The binder covers a surface of the DUF2778 domain-containing protein that is built mostly from loops, with a few strand residues among them, and that mixes charged side chains with prolines and aromatic rings. The binder itself is a helical minibinder of 91 residues. All structures here are computed, and every effect on binding is a prediction drawn from them rather than a measurement.

Target sequence: MPISGNGWELHIRRQGEQSRHGRKRTVGSYQVYHDGTAQAPLSGTSVETKGPGDNAVRGNGRCVEAGRYPLATQNGSHYVTLGYLVSSDPDQTPKPGLELLETGNRTEILVHPGHGFLASVGCINLTSALASGSTDIPFVDSRTRVIAVIDDLKSYCGSRFPHYNGHPIANSWVVIDDVPSGK

Starting binder sequence: SRPLTPEEAAEVERQLAILSALLIKIPATILRLSDEGEARLRAAPNAEKKNPEDEDVVVQFMTPAQKEEFAKAKAQQKAVRSQMLKLQALQ

Predicted structure:
């Protein structure tokens, strides 16, 4: 799914899979766009669970389908968009996050920090380059990247950015491209 | 699409404020586990693999009455957020 060039878009391009001890993770790139213009510093590596993407079956342990998803501020017990803690300990909550809406029968699909091999059942982690399946997601780097993305979205929306968690964010999207089959 | 008139923009803002107030009034205690429920989730087998934001996980630690209220609140949240998205698209 290409970006539309309209609104704030976090573009994810899935590139391949990495493995560790029989577990798989989907690795790709992310890039933030404002109305089609790349925001070069807001880029890096995306991580999700195994594919293929599937929004039809609850609890299937798969990443979401390729598509264009509106966003909301997250209002969870462990992840929020407003009022998160800034900690080097991945067990300290709440952590920063954003919620994808319109994910079919899948619920609570977030963009949030990762750590270890994968911190996701269907969510999207943002991180630095992962050389191989033996490379852990560095939590502090991942958290910093999620915060930078949230801050940029706040700046883009200006006064339209929600004052509360749990609220749709105007004209903001996660756009996900699958890796072409056979290449 | 065309820009909204000032009157149309003001009406959209009023409707969004009403819908925001509805979202805020959905009780957090219905949408989240109680402290007891959280403790049970953390103590359960494979707790580190359970997503505490996942509806399918959370409902396992609720009574039938809590599940019913949770389902009603989630349906209301989804409906209100869907309407807010439609209004936001006009802006």
């Amino acid at each position: 799914m290409p970006i539309s060039g309209n609104g704030w878009e976090l573009h994810i391009r899935r590139q391949g899979e990495q493995s560790r001890h029989g577990r798989k993770r989907t690795v790709g790139s992310y890039q933030v766009y404002h109305d089609g213009t790349a925001q070069a510093p807001l880029s890096g590596t995306s991580v999700e669970t195994k594919g293929p993407g599937d929004n039809a079956v609850r609890g299937n342990g798969r990443c979401v389908e390729a598509g264009r998803y509106p966003l909301a501020t997250q209002n969870g017990s462990h992840y929020v968009t407003l009022g998160y803690l800034v900690s080097s300990d991945p067990d300290q909550t709440p952590k920063p996050g954003l919620e994808l809406l319109e994910t079919g029968n899948r619920t609570e699909i977030l963009v949030h920090p990762g750590h270890g091999f994968l911190a996701s059942v269907g969510c999207i982690n943002l991180t630095s380059a992962l050389a191989s399946g033996s490379t852990d997601i560095p939590f502090v780097d991942s958290r910093t990247r999620v915060i930078a993305v949230i801050d940029d979205l706040k700046s883009y929306c200006g006064s339209r950015f929600p004052h509360y968690n749990g609220h749709p964010i105007a004209n903001s999207w996660v756009v996900i491209d699958d890796v072409p089959s056979g290449k | 699409s065309r820009p909204l008139t000032p009157e149309e923009a003001a009406e959209v803002e009023r409707q969004l404020a009403i819908l925001s107030a509805l979202l805020i009034k959905i009780p957090a205690t219905i949408l989240r586990l109680s402290d007891e429920g959280e403790a049970r989730l953390r103590a359960a087998p494979n707790a580190e693999k359970k997503n505490p934001e996942d509806e399918d996980v959370v409902v396992q630690f609720m009574t039938p009455a809590q599940k019913e209220e949770f389902a009603k609140a989630k349906a209301q949240q989804k409906a209100v957020r869907s309407q807010m998205l439609k209004l936001q698209a006009l802006q």

In the starting model, the binder's first helix runs from target Tyr164 and His167 to target Asn75 and Ser77. A loop and the second helix meet the target around His78, Tyr79 and Arg58, while the third helix lies across target Pro168 and forms salt bridges with target Glu99 and Glu108. Each trial introduces a mutation into the best design so far, called the parent, and is judged against it.

With S20K, the binder is predicted to hold the target far less firmly. In the parent, Ser20 on the first helix hydrogen-bonds to target His167, whereas the lysine variant cannot be placed reliably on the target. A long, charged side chain may simply not fit where the small serine sits.

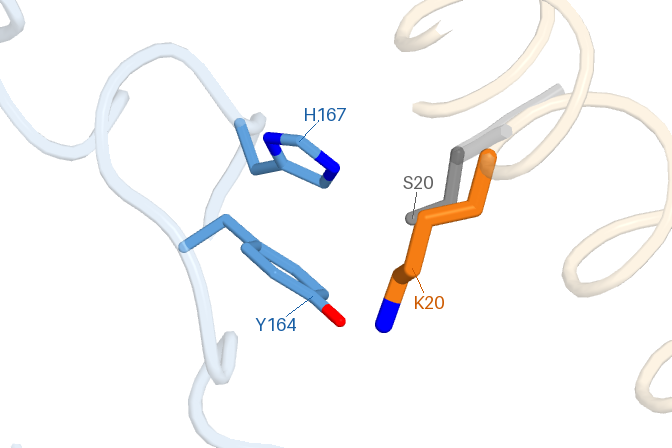
S20K overlaid on the parent's pose near target Tyr164 and His167, with the old side chain in gray, the new one in orange and target residues in blue. Only one of the repeated predictions is pictured each time, with dashes for its possible hydrogen bonds; the text goes by what most predictions agree on, which may be fewer bonds.

The computed verdict on Q88F is much worse binding. Binder Gln88, on the third helix, hydrogen-bonds to the backbone of target Pro168 and rests against that proline and Ala170. The variant has no dependable binding mode, perhaps because phenylalanine adds a rigid ring and gives up the polar amide.

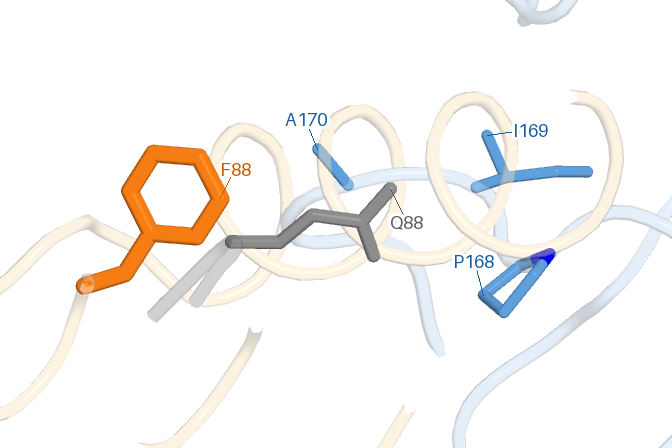
Q88F overlaid on the parent's pose, beside target Pro168, Ile169 and Ala170.

Carrying S20T, the modelled complex appears far less stable than the parent. Threonine lies against target Tyr164 and His167 in place of the serine's hydrogen bond, and the binder shifts. On the third helix, Leu85 loses target Leu101 and Gln88 lets go of target Pro168. Together with the lysine result, this suggests that position 20 has little room even for an added methyl group.

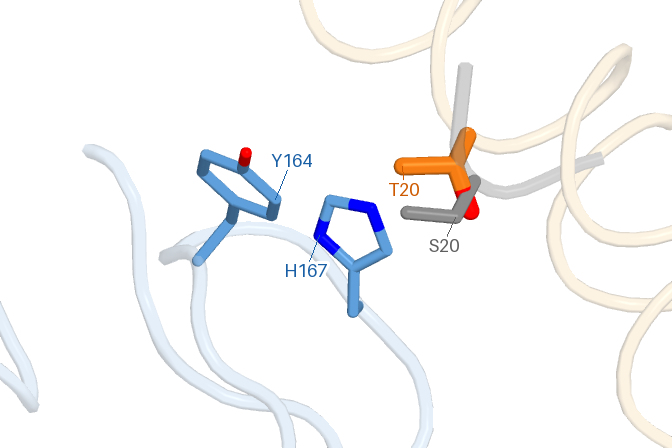
S20T with target Tyr164 and His167.

Once L85A is introduced, the predicted interaction weakens sharply. Leu85 on the binder's third helix sits among target Pro70, Leu101 and Pro168, a nonpolar patch well suited to leucine. Alanine is probably too short to cover it, and the variant's position on the target becomes uncertain.

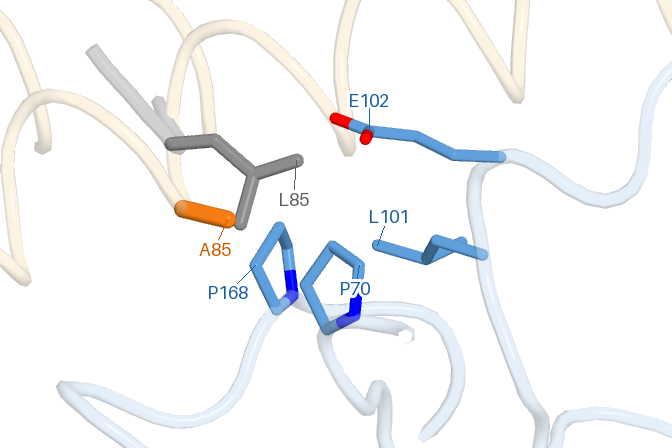
L85A facing target Pro70, Leu101, Glu102 and Pro168.

With M84S, the binder is expected to grip the target much less firmly. Met84, also on the third helix, leans on the ring of target Pro168, and no trustworthy arrangement emerges with serine. A small, polar side chain is presumably a poor partner for that hydrocarbon surface.

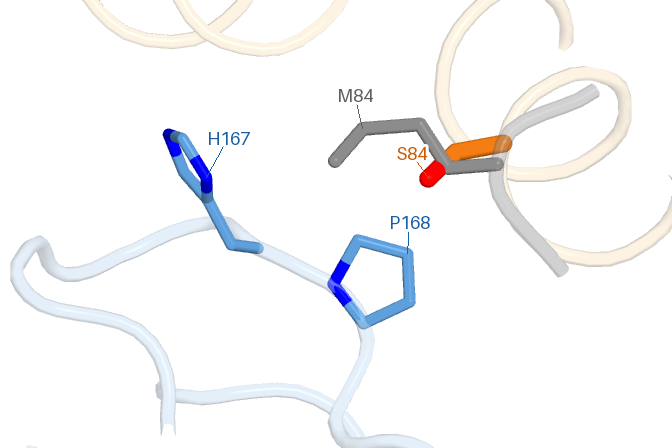
M84S beside target His167 and Pro168.

For D54Y, the verdict is a large loss of predicted binding. Asp54, in the binder loop before the second helix, only grazes target Thr107 and Glu108, so lost contacts hardly explain why the variant has no well-defined placement. One possibility is that the bulky ring crowds the interface or disturbs the loop.

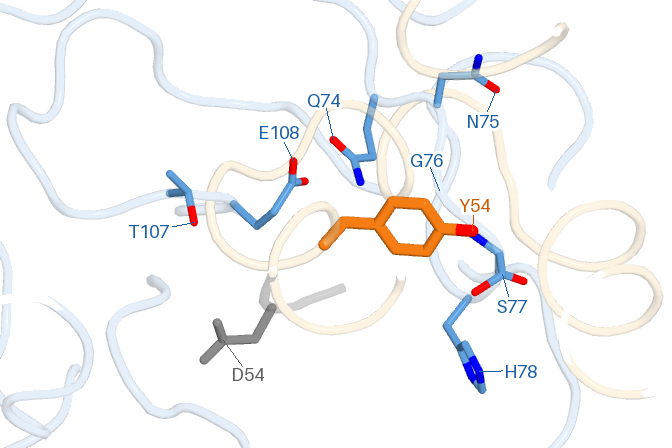
D54Y overlaid on the parent's pose, near target Gln74 to His78, Thr107 and Glu108.

Carrying Q91E, the computed complex appears much less stable. Gln91, the binder's terminal residue, lies against target Arg160, and the glutamate variant cannot be positioned with confidence. An acid might be expected to suit an arginine, so the contacts leave this result unexplained. The starting design remains the parent.

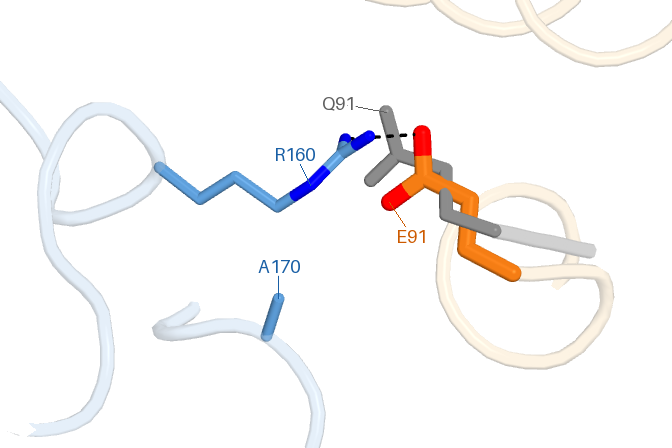
Q91E with target Arg160 and Ala170.

Once T29E is introduced, the predicted interaction strengthens. Neither threonine nor glutamate at this first-helix position keeps steady contact with the target, so the effect seems indirect. The backbone of binder Leu23 gains a hydrogen bond to target His167, and binder Pro27 settles against target Asn75, bonding to it through its own backbone. Binder Ser20 loses its bond to target His167, while binder Glu53 loses one to the backbone of target His78 but also escapes the like charge of target Glu108. T29E is carried forward.

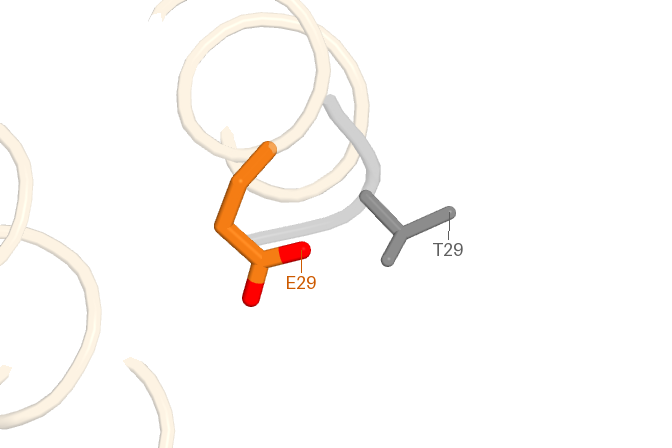
T29E with the earlier binder overlaid on the new pose, and no target residue near enough to draw.

With M84V, the binder is predicted to hold the target about as firmly as its new parent. Valine rests on target Pro168 as methionine does. Binder Ser20 and Asp56 gain hydrogen bonds, while the backbone bonds from binder Leu23 and Pro27 disappear. Set beside M84S, this suggests that nonpolar character matters more here than length. The parent keeps its methionine.

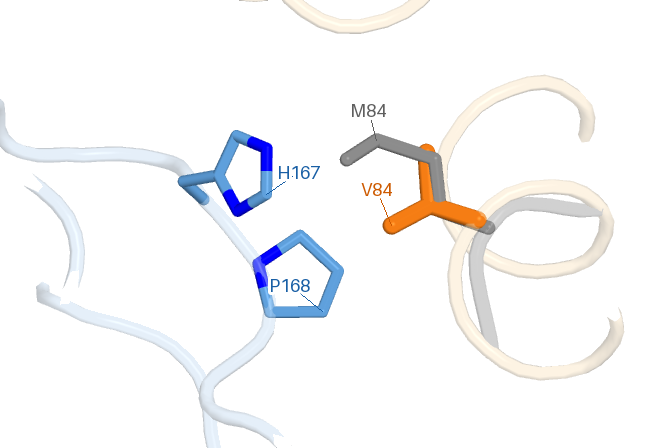
M84V beside target His167 and Pro168.

The computed verdict on E38R is worse binding. Glu38 on the binder's first helix hydrogen-bonds to target His78, whereas arginine lies against that ring and bonds to target Ser77. Binder Pro52 loses its contact with the same histidine, and the backbone bonds from binder Leu23 and Pro27 go, although binder Ser20 gains bonding to target His167. The histidine at target position 78 may be better served by a compact acceptor than by a long cation.

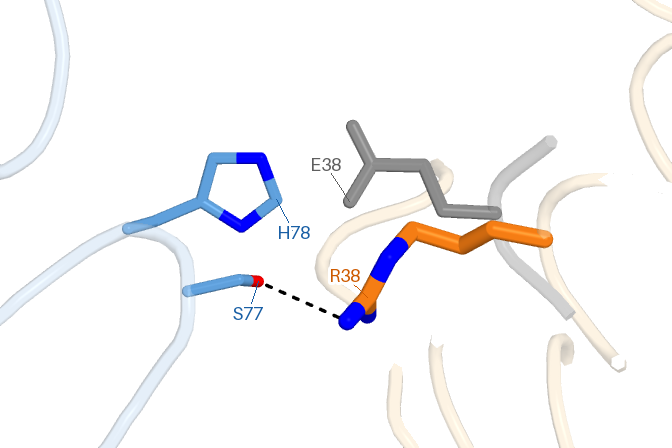
E38R with target Ser77 and His78.

Carrying L23F, the modelled complex appears far less stable than the parent. Leu23 on the first helix presses against target His167 and hydrogen-bonds to it through the binder backbone. Phenylalanine is also hydrophobic, yet yields no convincing placement, which points to the size or shape of its ring as the difficulty.

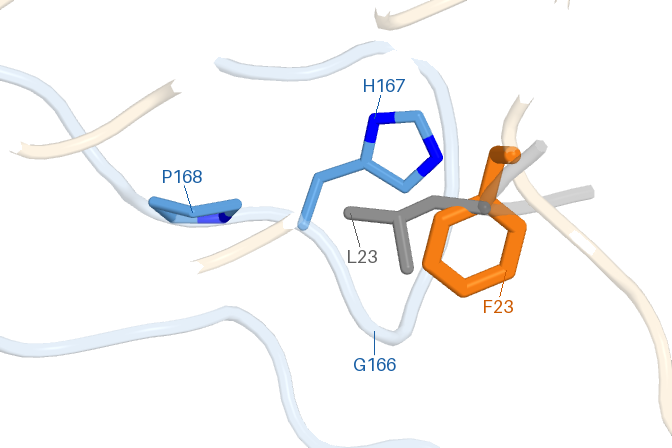
L23F near target Gly166, His167 and Pro168.

Once P27N is introduced, the interaction is predicted to strengthen. Asparagine at this first-helix position keeps the proline's packing and backbone hydrogen bond with target Asn75, and adds hydrogen bonds to the backbone of target Asn165 and Gly166. Bridging these target loops with an amide plausibly accounts for the gain, though removing a proline may also ease the helix. Elsewhere, binder Ser20 replaces Leu23 in bonding to target His167, and binder Arg81 loses its packing against target Leu101 and Gly166. P27N joins T29E in the parent.

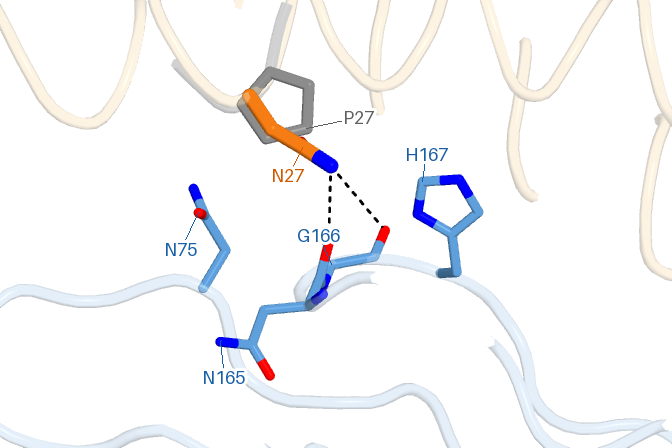
P27N among target Asn75, Asn165, Gly166 and His167.

With D56Q, the binder is expected to hold the target about as firmly as before. Asp56 on the second helix forms a salt bridge with target Arg58 and lies along it. Glutamine keeps only the packing, and binder Glu55 also loses its bridge to that arginine. These charge pairs apparently add little, and the parent is unchanged.

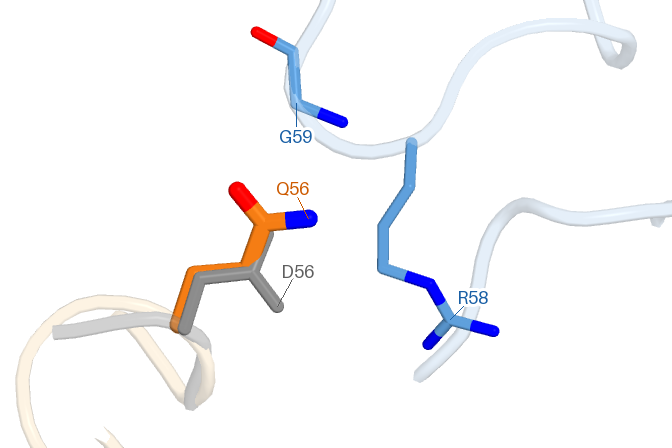
D56Q beside target Arg58 and Gly59.

For D56N, the predicted verdict is steady binding. Asparagine stays against target Arg58 and replaces the salt bridge with a hydrogen bond, while binder Leu85 slips off target Leu101. A neutral polar side chain again seems sufficient, though the parent retains its aspartate.

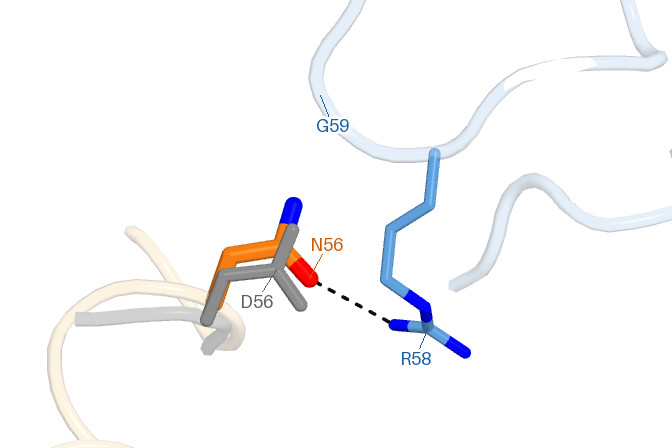
D56N beside target Arg58 and Gly59.

Carrying E29Q, the computed complex appears about as stable as the parent. Neither residue engages the target consistently, and binder Glu38 merely loses its packing against target His78. The earlier benefit of T29E is therefore unlikely to depend on negative charge. The binder keeps Glu29.

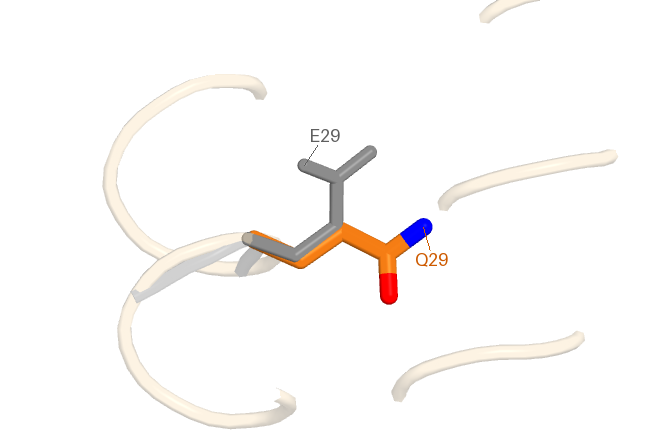
E29Q, with no target residue close enough to be shown.

Once E13N is introduced, the predicted interaction persists essentially unaltered. In the parent, Glu13 on the first helix forms a salt bridge with target Arg160, whereas asparagine makes no lasting contact. The bridge seems dispensable, as is common when water competes for charged groups. The mutation is not retained.

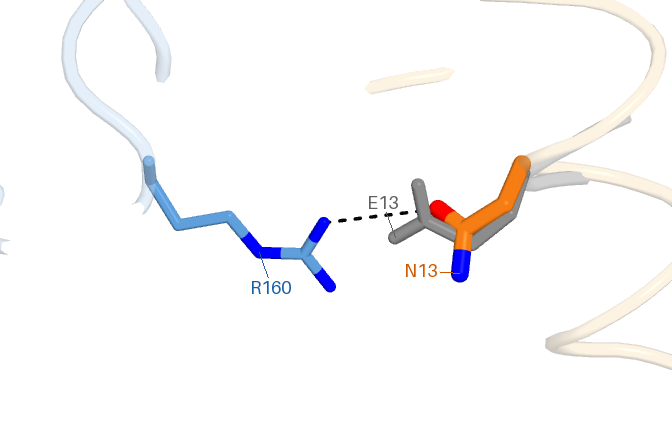
E13N with target Arg160.

With D54A, the modelled binder holds the target about as firmly as the parent, which stays in place. Asp54 in the binder loop now just brushes target Val121, and alanine has no regular partner on the target. Since the carboxylate can go, the penalty for D54Y more likely comes from the added ring than from the lost charge.

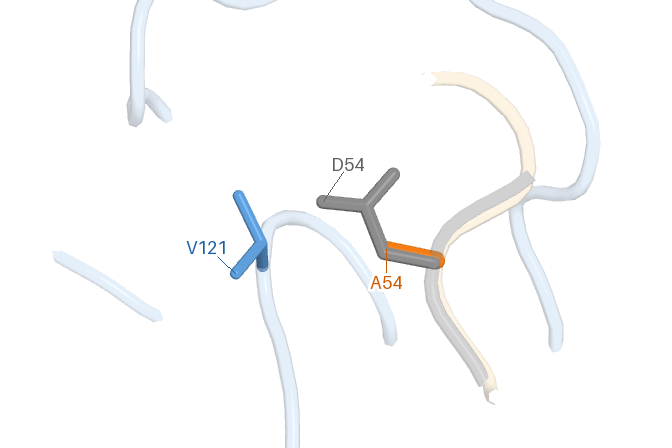
D54A near target Val121.

The verdict on Q91E, this time in the parent bearing T29E+P27N, is little change in predicted binding. Binder Gln91 here hydrogen-bonds to target Arg160, while glutamate keeps no steady contact, and the mutation is not adopted. The same change is very costly in the starting design, so firmer anchoring elsewhere may have made the terminus less important.

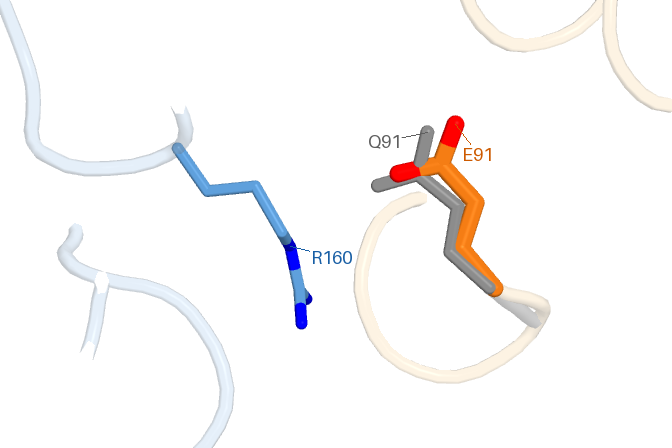
Q91E with target Arg160.

The best design overall carries T29E+P27N. It is predicted to bind far better than the starting design, and its interface is modelled with confidence.

Final binder sequence: SRPLTPEEAAEVERQLAILSALLIKINAEILRLSDEGEARLRAAPNAEKKNPEDEDVVVQFMTPAQKEEFAKAKAQQKAVRSQMLKLQALQ

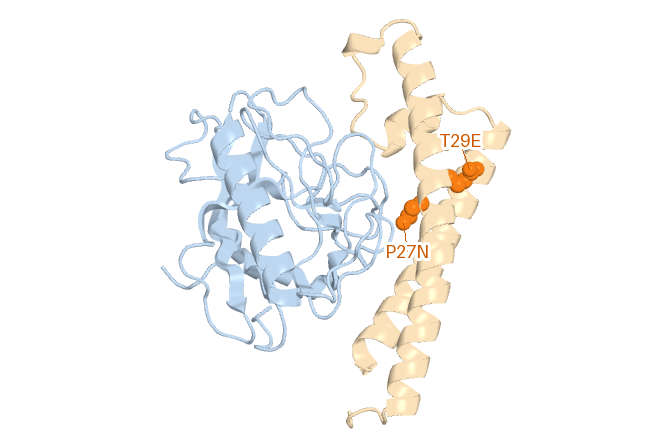
The whole final complex, with the target in pale blue, the binder in pale orange and the side chains of T29E+P27N as orange spheres.

The predictions favor a binder that fits closely around the target loop from Tyr164 to Ala170. On the binder's third helix, this means a nonpolar residue at 84, either methionine or valine, against target Pro168, a leucine at 85 to cover the patch formed by target Pro70, Leu101 and Pro168, and a glutamine at 88 to reach the loop's backbone. On the first helix, they favor a small serine at 20, a leucine at 23 against target His167, and an asparagine at 27 linking target Asn75 to the backbone of Asn165 and Gly166. Glutamate is preferred to arginine at binder position 38, beside target His78, and glutamate or glutamine serves at binder position 29 for reasons that direct contacts do not reveal. Binder Lys74 and Arg81 pair with target Glu108 and Glu99 in both the starting and final models, although no trial tests them.

The charges at binder positions 13, 54 and 56 can each be removed at little predicted cost, and tolerance of glutamate at 91 depends on the rest of the design. What the predictions disfavor most consistently is added bulk at binder position 20, aromatic rings at 23, 54 and 88, and cutting back the nonpolar side chains at 84 and 85 to residues as small as serine or alanine.